Designing a nanobody against an archaeal YhbY family RNA-binding protein

An aspartate on a helix, with two glutamines on the preceding turns, gives this binding site its character: a negative charge at the end of a row of hydrogen-bonding groups. Nearby, two isoleucines offer a nonpolar patch. The target is a YhbY family RNA-binding protein from Archaea, possibly a single domain of it, and the binder is a 125-residue nanobody. Every structure and outcome here comes from a structure prediction model, and none has been tested experimentally.

Target sequence: MPKKPAPAPLSHHQLEPALRIGKAGITEETIKKLTHILKKNKTVKVKFLASAIQDNKKQLAEQLADSTNTKIVHRVGFVVVLARKS

Starting nanobody: QVQLVETGGGLVQAGGSLRLSCAASGRTFFILVMAWFRQAPGTEREFVALIRKSGKTQYADSVKGRFVISRDNDKNMAYLQMNSLKSEDTAIYYCGAMLPGRSGSYRDEANYDYWGQGTQVTVSS

Here is the predicted structure of the unmutated complex.
Amino acid sequence: MPKKPAPAPLSHHQLEPALRIGKAGITEETIKKLTHILKKNKTVKVKFLASAIQDNKKQLAEQLADSTNTKIVHRVGFVVVLARKS
Amino acid sequence: QVQLVETGGGLVQAGGSLRLSCAASGRTFFILVMAWFRQAPGTEREFVALIRKSGKTQYADSVKGRFVISRDNDKNMAYLQMNSLKSEDTAIYYCGAMLPGRSGSYRDEANYDYWGQGTQVTVSS
Repeated sequence: MPKKPAPAPLSHHQLEPALRIGKAGITEETIKKLTHILKKNKTVKVKFLASAIQDNKKQLAEQLADSTNTKIVHRVGFVVVLARKS
Repeated sequence: QVQLVETGGGLVQAGGSLRLSCAASGRTFFILVMAWFRQAPGTEREFVALIRKSGKTQYADSVKGRFVISRDNDKNMAYLQMNSLKSEDTAIYYCGAMLPGRSGSYRDEANYDYWGQGTQVTVSS
């Protein structure tokens, strides 16, 4: 029974989002959770559910990056990957 | 539940300098933008400068090159260093705080969730 560990993908290509943002939008709890994750990981994948965004996906992603002092390294559709600046 | 308190206002001669401070308390971790607006008698409140939690800044054209906004996220403070003051800078200066999730311009006072009581700056010739 061969079990080979897969090569780790680049961190901004994580398969599953660490956090989803829904109808409540960007909340204080969201910022605290992402900040905690980013202390231990260079990057974090976040998915915006359709209920969280109407026409302002880019602005919300920018606000999320600002709030966590990170940069956006990937943004496609409803998915954003944030990375620590240092 | 954020409270903002401005200090540092006063009387200064044209060409002089003042430094305003805005202390935030309460649920400050959530503040996205801190900004300074000002209002002279008989006018609307106008944007002066803003600083995002990331450190990125914007300035009104009338103060660019003379005013410097800064922010200390650990102390929940924002500062406005005002240099080369002119009589037209005379106003009540207000500190504002914006939370995430709003659409539109960071320069629009309607998008700010919390305000201080203001501090008077008077520039004499």

Numbering runs sequentially along each chain rather than following an antibody scheme. In the nanobody's first binding loop, CDR1, R27 forms a salt bridge with target E28, F29 and F30 lie around target I31, and L32 rests on target Q63 and D66. In CDR2, R52 and S54 bond to target D66, the aspartate, while K53 touches target S67. In CDR3, P100 meets target I26, and the loop's backbone hydrogen-bonds to target Q59 and Q63. Each replacement is made in the nanobody and judged against the running best, initially this design.

Trial 1. Q: R102 hydrogen-bonds through its backbone to target Q63. What does R102I do? A: The replacement is computed to be strongly unfavorable, leaving no reliable pose, and is dropped. A backbone bond alone does not explain this. The arginine may support the loop's shape or supply a useful charge.

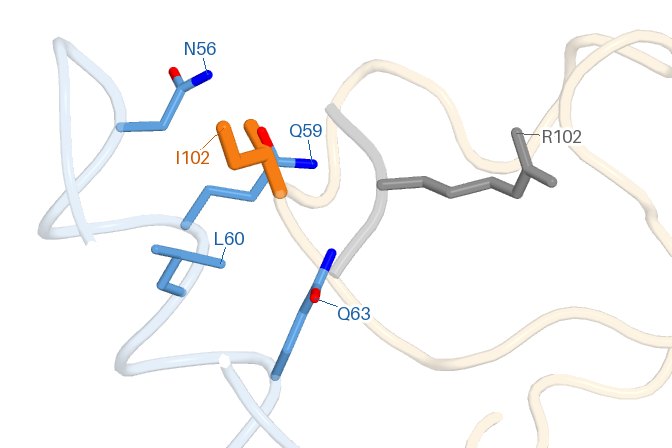
R102I laid onto the earlier pose near target N56, Q59, L60 and Q63, with the old side chain gray, the new one orange and target residues blue. Dashes in these pictures mark polar contacts in a single prediction; the discussion ignores those that don't recur across predictions.

Trial 2. Q: F29 lies against target I31 and K32, while V33 has no lasting target contact. How do F29S and V33I fare? A: The pair is computed to be favorable and becomes the running best. S29 only grazes target E28. Binder S103 and Y106 gain contacts with target Q59, while S54 loses its hydrogen bond to target D66. The loops may settle differently, though neither replacement can be credited alone.

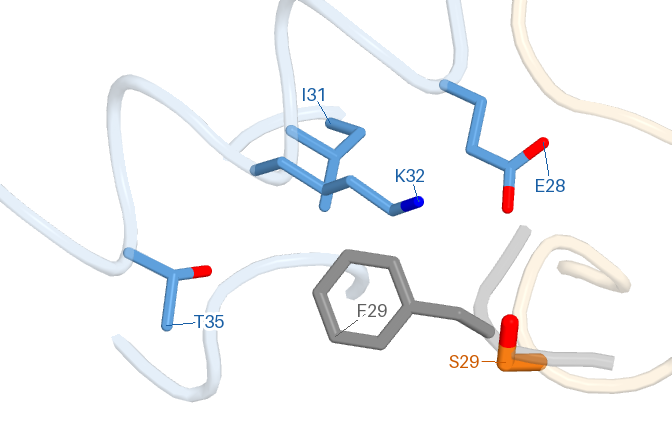
F29S beside target E28, I31, K32 and T35.

Trial 3. Q: F30 covers target T27, E28 and I31, R52 forms a salt bridge with target D66, and the G104 backbone bonds to target Q59. What follows from F30Y, R52Y and G104S? A: This set is computed to be highly unfavorable and is discarded. No dependable pose emerges. With contacts in all three loops altered at once, the cause cannot be located.

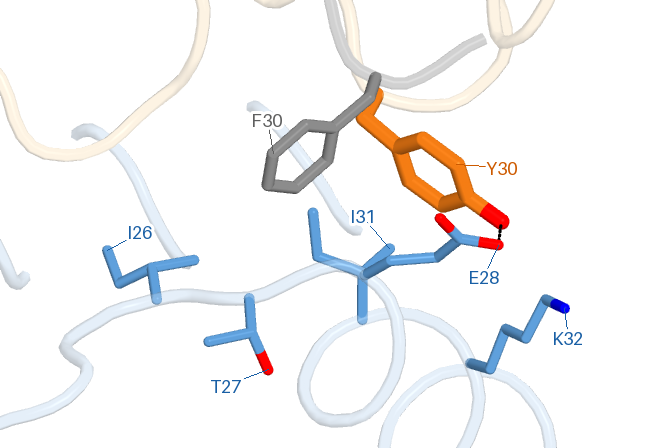
F30Y with target I26, T27, E28, I31 and K32.

Trial 4. Q: The R102 backbone now bonds to target Q59 and Q63, S103 to target Q54 and Q59, and Y106 rests on Q59 while bonding to Q63. What about R102Q, S103P and Y106F? A: Together they are computed to be strongly unfavorable, so the running best stands. The nanobody cannot be placed with confidence. Proline removes a backbone NH, phenylalanine a hydroxyl and glutamine a charge, and any of these could matter.

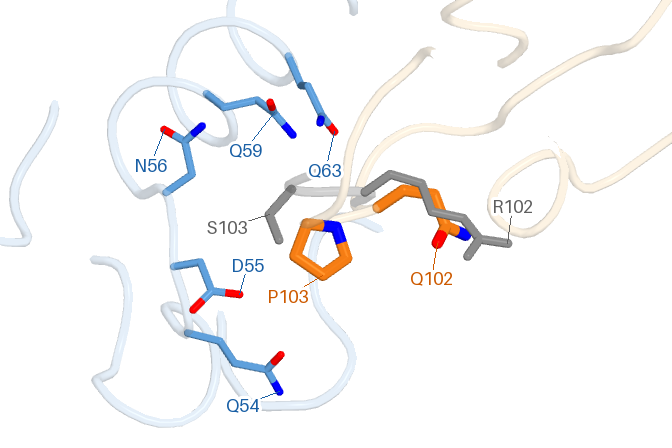
S103P and R102Q near target Q54, D55, N56, Q59 and Q63.

Trial 5. Q: R102 and Y106 both engage target Q59 and Q63. What happens with R102F and Y106F, leaving S103 alone? A: The result is computed to be very unfavorable and is not kept. The pose is again uncertain. Losing the arginine could be enough, as trial 1 suggests, so the cost of Y106F itself is unknown.

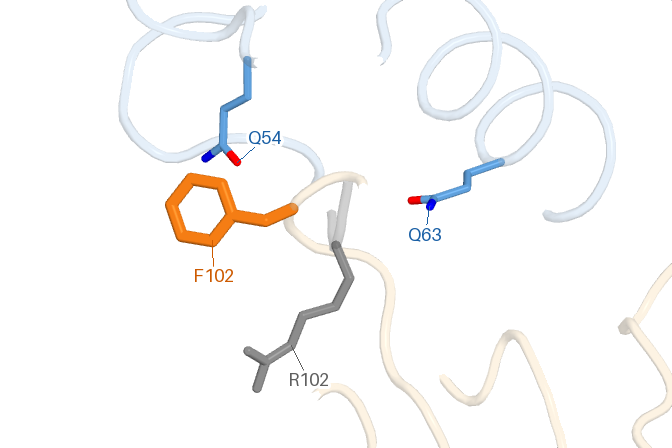
R102F laid onto the earlier pose, with target Q54 and Q63.

Trial 6. Q: G101 makes a backbone hydrogen bond to target Q63. What is the effect of G101L? A: Leucine is computed to be unfavorable, and glycine stays. L101 keeps the bond, but neighboring R102 trades its bonds to target Q59 and Q63 for others to target K23 and N56, and binder F30 leaves target T27. The added bulk probably shifts the loop along the helix.

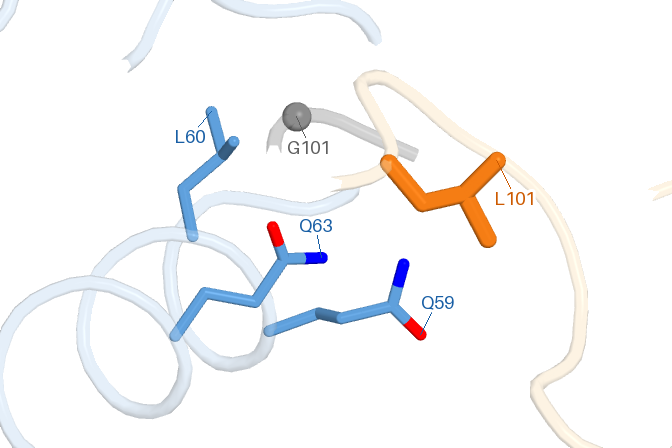
G101L beside target Q59, L60 and Q63.

Trial 7. Q: S103 bonds to target Q54 and Q59, whereas T57 and R107 make no steady target contact. How do T57I, S103T and R107E compare? A: The combination is computed to be favorable, and all three carry forward. T103 hydrogen-bonds to target N56 and nestles against N56, Q59 and L60. In CDR2, K53 touches target S67, S54 regains its bond to target D66, and K56 forms a salt bridge with that aspartate. R102 loses its backbone bond to target Q59. Threonine's extra methyl may improve packing, but its contribution is not isolated.

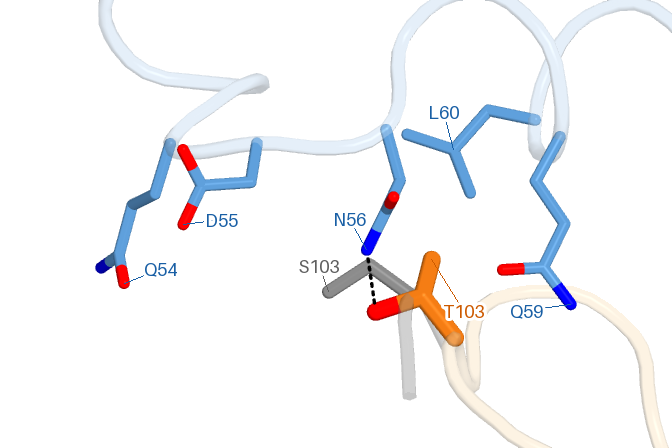
S103T among target Q54, D55, N56, Q59 and L60.

Trial 8. Q: E109, in CDR3, has no persistent contact with the target. What does E109P do? A: It is computed to be about neutral, and the running best is unchanged. Proline makes no steady contact either, and the loop apparently tolerates its rigidity here.

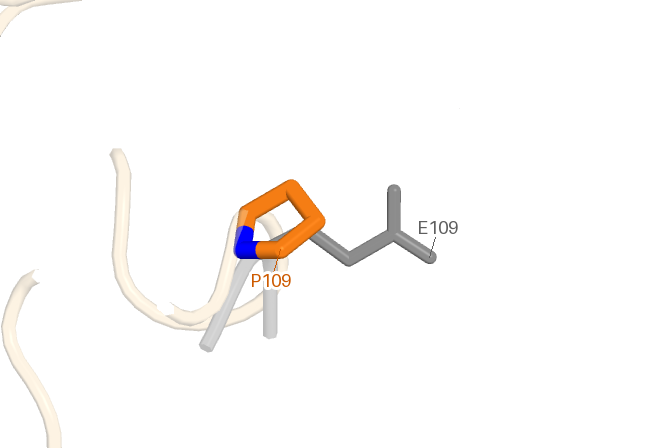
E109P, with no target residue close enough to draw.

Trial 9. Q: S54 touches and hydrogen-bonds to target D66, while E107 has no regular target partner. What comes of S54G and E107S? A: The pair is computed to make little difference and is not adopted. G54 only brushes target D66 and K85, S107 stays out of contact, and binder K56 loses its salt bridge. These side-chain bonds to D66 seem dispensable, unless the replacements offset each other.

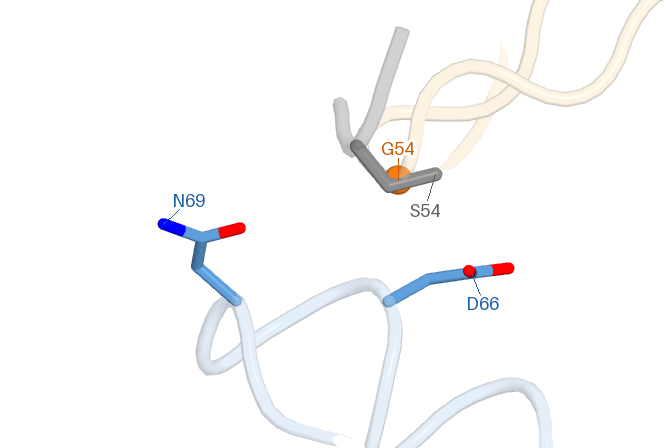
S54G near target D66 and N69.

Trial 10. Q: S29 grazes target E28, S54 bonds to target D66, and Y106 bonds to target Q59 and Q63. How do S29H, S54K and Y106S fare? A: They are computed to be strongly unfavorable and are set aside. No trustworthy pose remains. Serine probably cannot reach the glutamines as tyrosine does, although the other replacements may contribute.

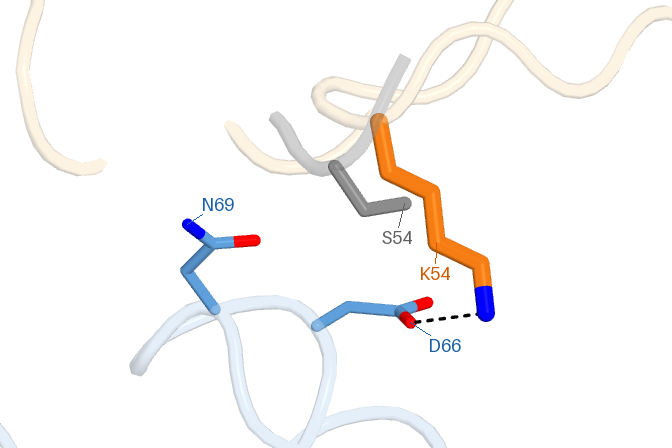
S54K near target D66 and N69.

Trial 11. Q: Y106 lies on target Q59 and hydrogen-bonds to both Q59 and Q63. What does Y106L do alone? A: This single replacement is computed to be highly unfavorable, so tyrosine stays. Leucine scarcely reaches Q59 and makes neither bond. At target D66, binder R52 gains packing and K56 loses its salt bridge. The glutamines appear to suit a long, flat ring tipped with a hydroxyl.

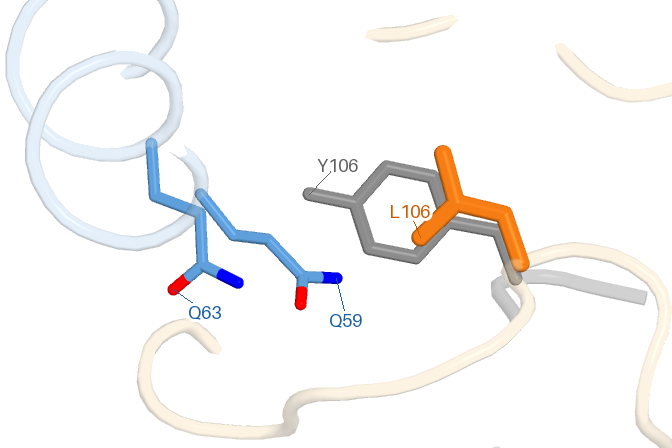
Y106L beside target Q59 and Q63.

Trial 12. Q: F30 sits against target T27, E28 and I31, and L32 against target Q63 and D66. What follows from F30H and L32H? A: The two histidines are computed to be very unfavorable and are dropped. H30 gains a hydrogen bond to the backbone of target E28 but loses I31, and H32 keeps only Q63. Binder T103 also loses its bond to target N56. A new polar bond seems a poor exchange for lost packing, though the blame cannot be divided.

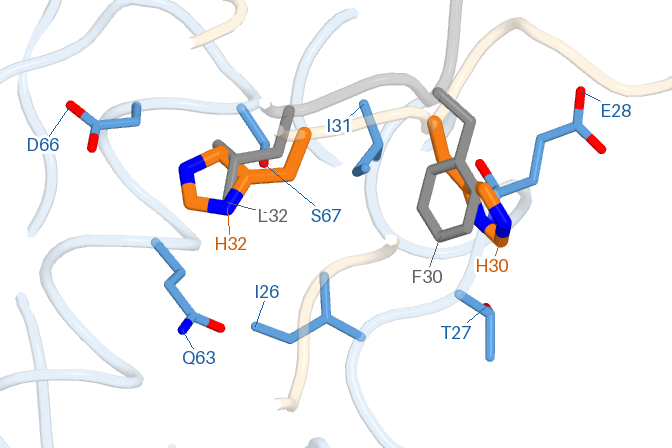
F30H and L32H with target I26, T27, E28, I31, Q63, D66 and S67.

Trial 13. Q: S54 bonds to target D66, and E109 lacks a steady contact. What happens when S54G is paired with E109P? A: The effect is computed to be roughly neutral, leaving the running best in place. G54 skims target D66 and K85, and P109 gains no contact. Binder R52 gains packing on D66 as K56 loses its bridge. This supports the inference that serine's hydroxyl is optional here.

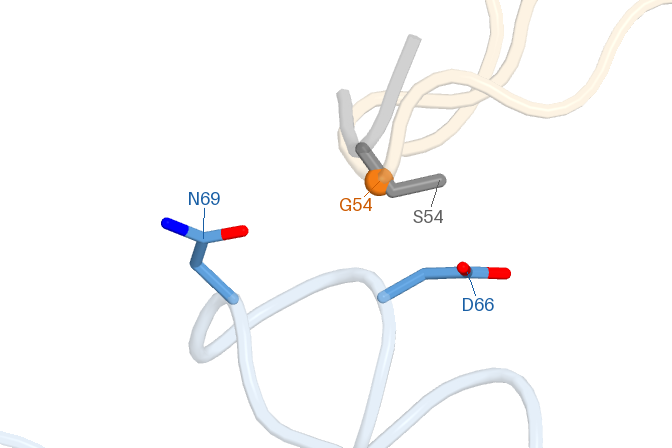
S54G with target D66 and N69.

Trial 14. Q: R52 pairs with target D66, the G104 backbone bonds to target Q59, and Y106 engages Q59 and Q63. What about R52P, G104L and Y106F? A: This set is computed to be strongly unfavorable and is not kept. The binding pose is unresolved. Proline could distort CDR2, leucine could crowd CDR3, and phenylalanine lacks tyrosine's hydroxyl, but these effects cannot be separated.

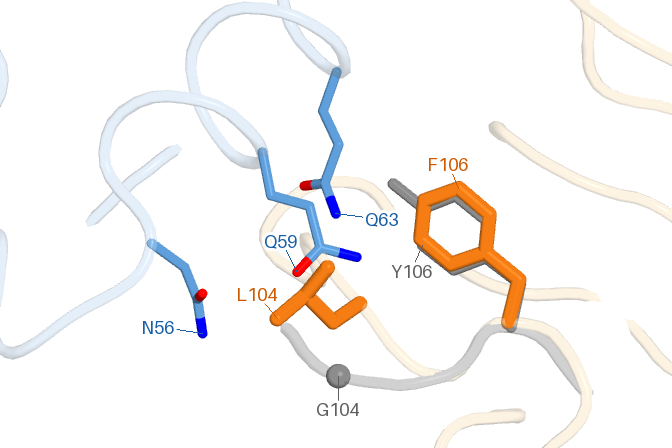
Y106F and G104L laid onto the earlier pose, with target N56, Q59 and Q63.

Trial 15. Q: L32 rests on target Q63 and D66. How does the isomeric replacement L32I fare? A: Isoleucine is computed to be unfavorable, and leucine remains. I32 touches only Q63, while binder K53 loses target S67 and S54 loses D66. Branching closer to the backbone probably spoils the reach toward the aspartate and unsettles CDR2.

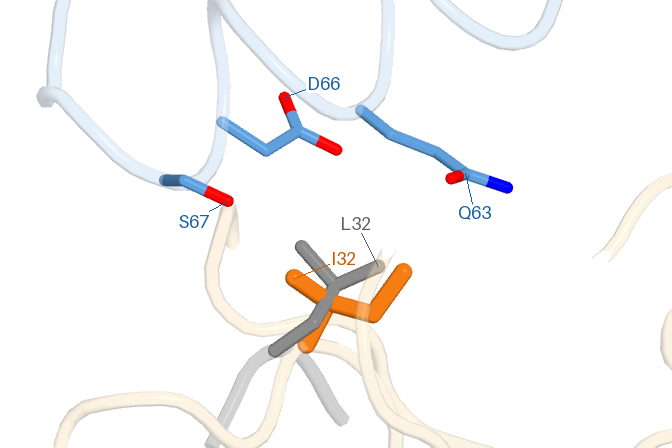
L32I beside target Q63, D66 and S67.

Trial 16. Q: F30 covers target T27, E28 and I31, and Y106 bonds to target Q59 and Q63. What do F30W and Y106H do? A: The exchange of rings is computed to be highly unfavorable and is discarded. No reliable placement is found. Tryptophan may be too large or histidine too short, so aromatic character alone seems insufficient in at least one position.

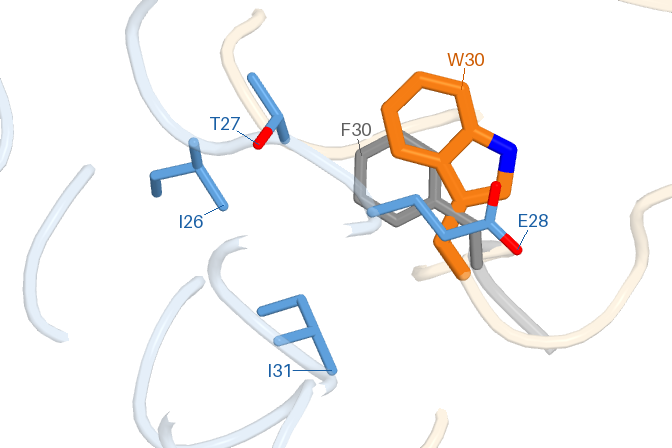
F30W near target I26, T27, E28 and I31.

Trial 17. Q: S54 hydrogen-bonds to target D66, and the G104 backbone to target Q59. What results from S54I and G104F? A: The pair is computed to be very unfavorable, and the running best holds. I54 touches D66 without the hydrogen bond, while F104 keeps its backbone bond. Binder K53 loses target S67, and K56 its bridge to D66. Since glycine is tolerated at 54, added bulk at either position is a likelier cause than the missing hydroxyl.

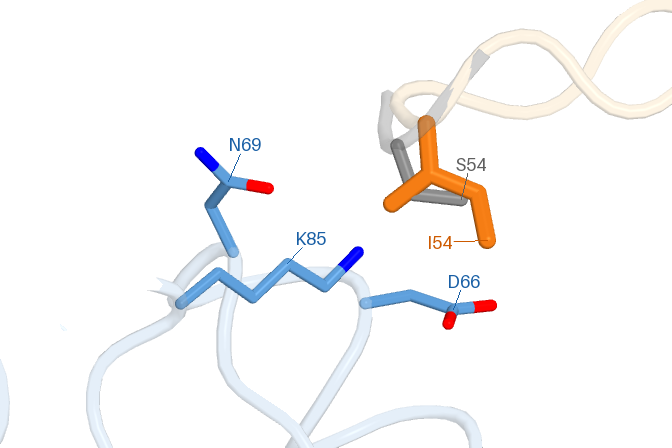
S54I with target D66, N69 and K85.

Trial 18. Q: R52 forms a salt bridge with target D66. What is the effect of R52T? A: Threonine is computed to be favorable and enters the running best. T52 touches D66 and hydrogen-bonds to it, and the backbones of binder K53 and S54 now bond to it too, although the K56 salt bridge goes. The shorter side chain probably lets CDR2 close around the carboxylate, an arrangement that may be worth more than salt bridges from long, flexible side chains.

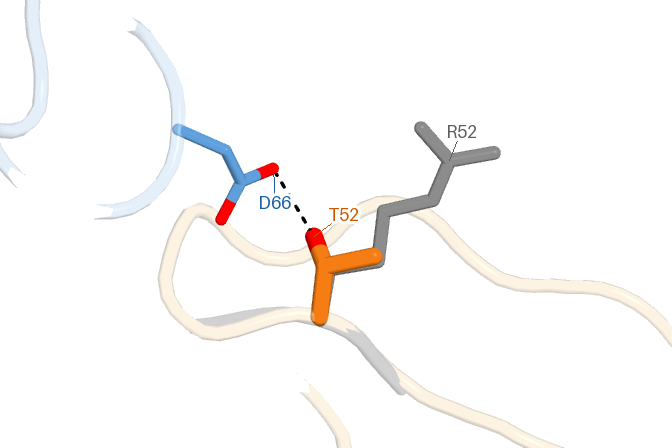
R52T beside target D66.

Trial 19. Q: L32 still lies against target Q63 and D66. What does L32G do? A: Removing the side chain is computed to be unfavorable, so leucine is kept. G32 hardly meets D66, binder T52 loses its packing there, and K53 leaves target S67. As with L32I, the changes suggest that leucine helps seat CDR2.

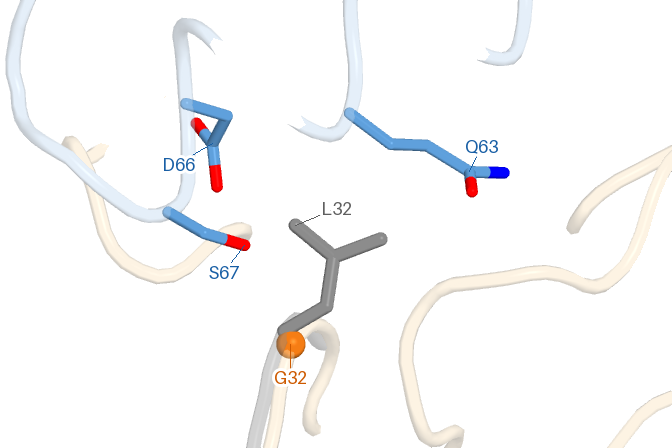
L32G near target Q63, D66 and S67.

The overall best is the design from trial 18, carrying F29S, V33I, R52T, T57I, S103T and R107E. It is computed to be far more favorable than the start, and its interface is predicted with confidence.

Final nanobody: QVQLVETGGGLVQAGGSLRLSCAASGRTSFILIMAWFRQAPGTEREFVALITKSGKIQYADSVKGRFVISRDNDKNMAYLQMNSLKSEDTAIYYCGAMLPGRTGSYEDEANYDYWGQGTQVTVSS

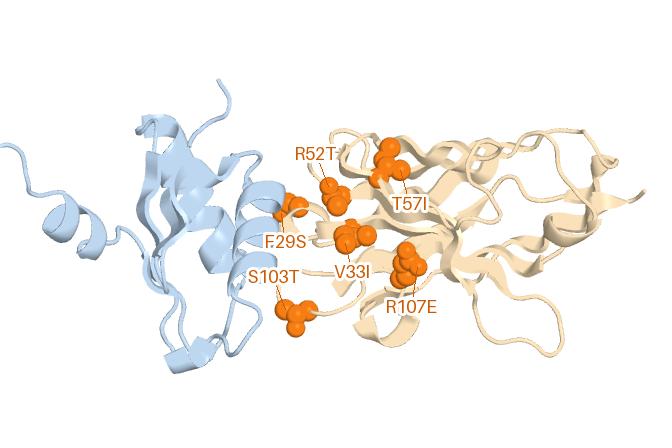
The whole final complex, with the target pale blue, the binder pale orange and side chains that differ from the start as orange spheres.

Around target D66, the predictions favor a close-fitting CDR2, with threonine at binder position 52, a small serine or glycine at 54, and backbone groups bonding to the carboxylate. Beside it, binder L32 is preferred to isoleucine or glycine. At the nonpolar patch, the best model keeps binder F30 on target I26 and I31 and P100 on I26, with R27 paired to target E28, although P100 and R27 are never varied. A ring at binder position 29 appears unnecessary.

Along target Q59 and Q63, the predictions favor backbone hydrogen bonds from binder G101, R102 and G104, with T103 packed alongside and Y106 bonding to both glutamines. For predicted binding, it is best to avoid replacing R102 or Y106, or adding bulk at 101. Large side chains at 54 or 104 and other rings at 30 also look risky, though that evidence comes only from combined replacements.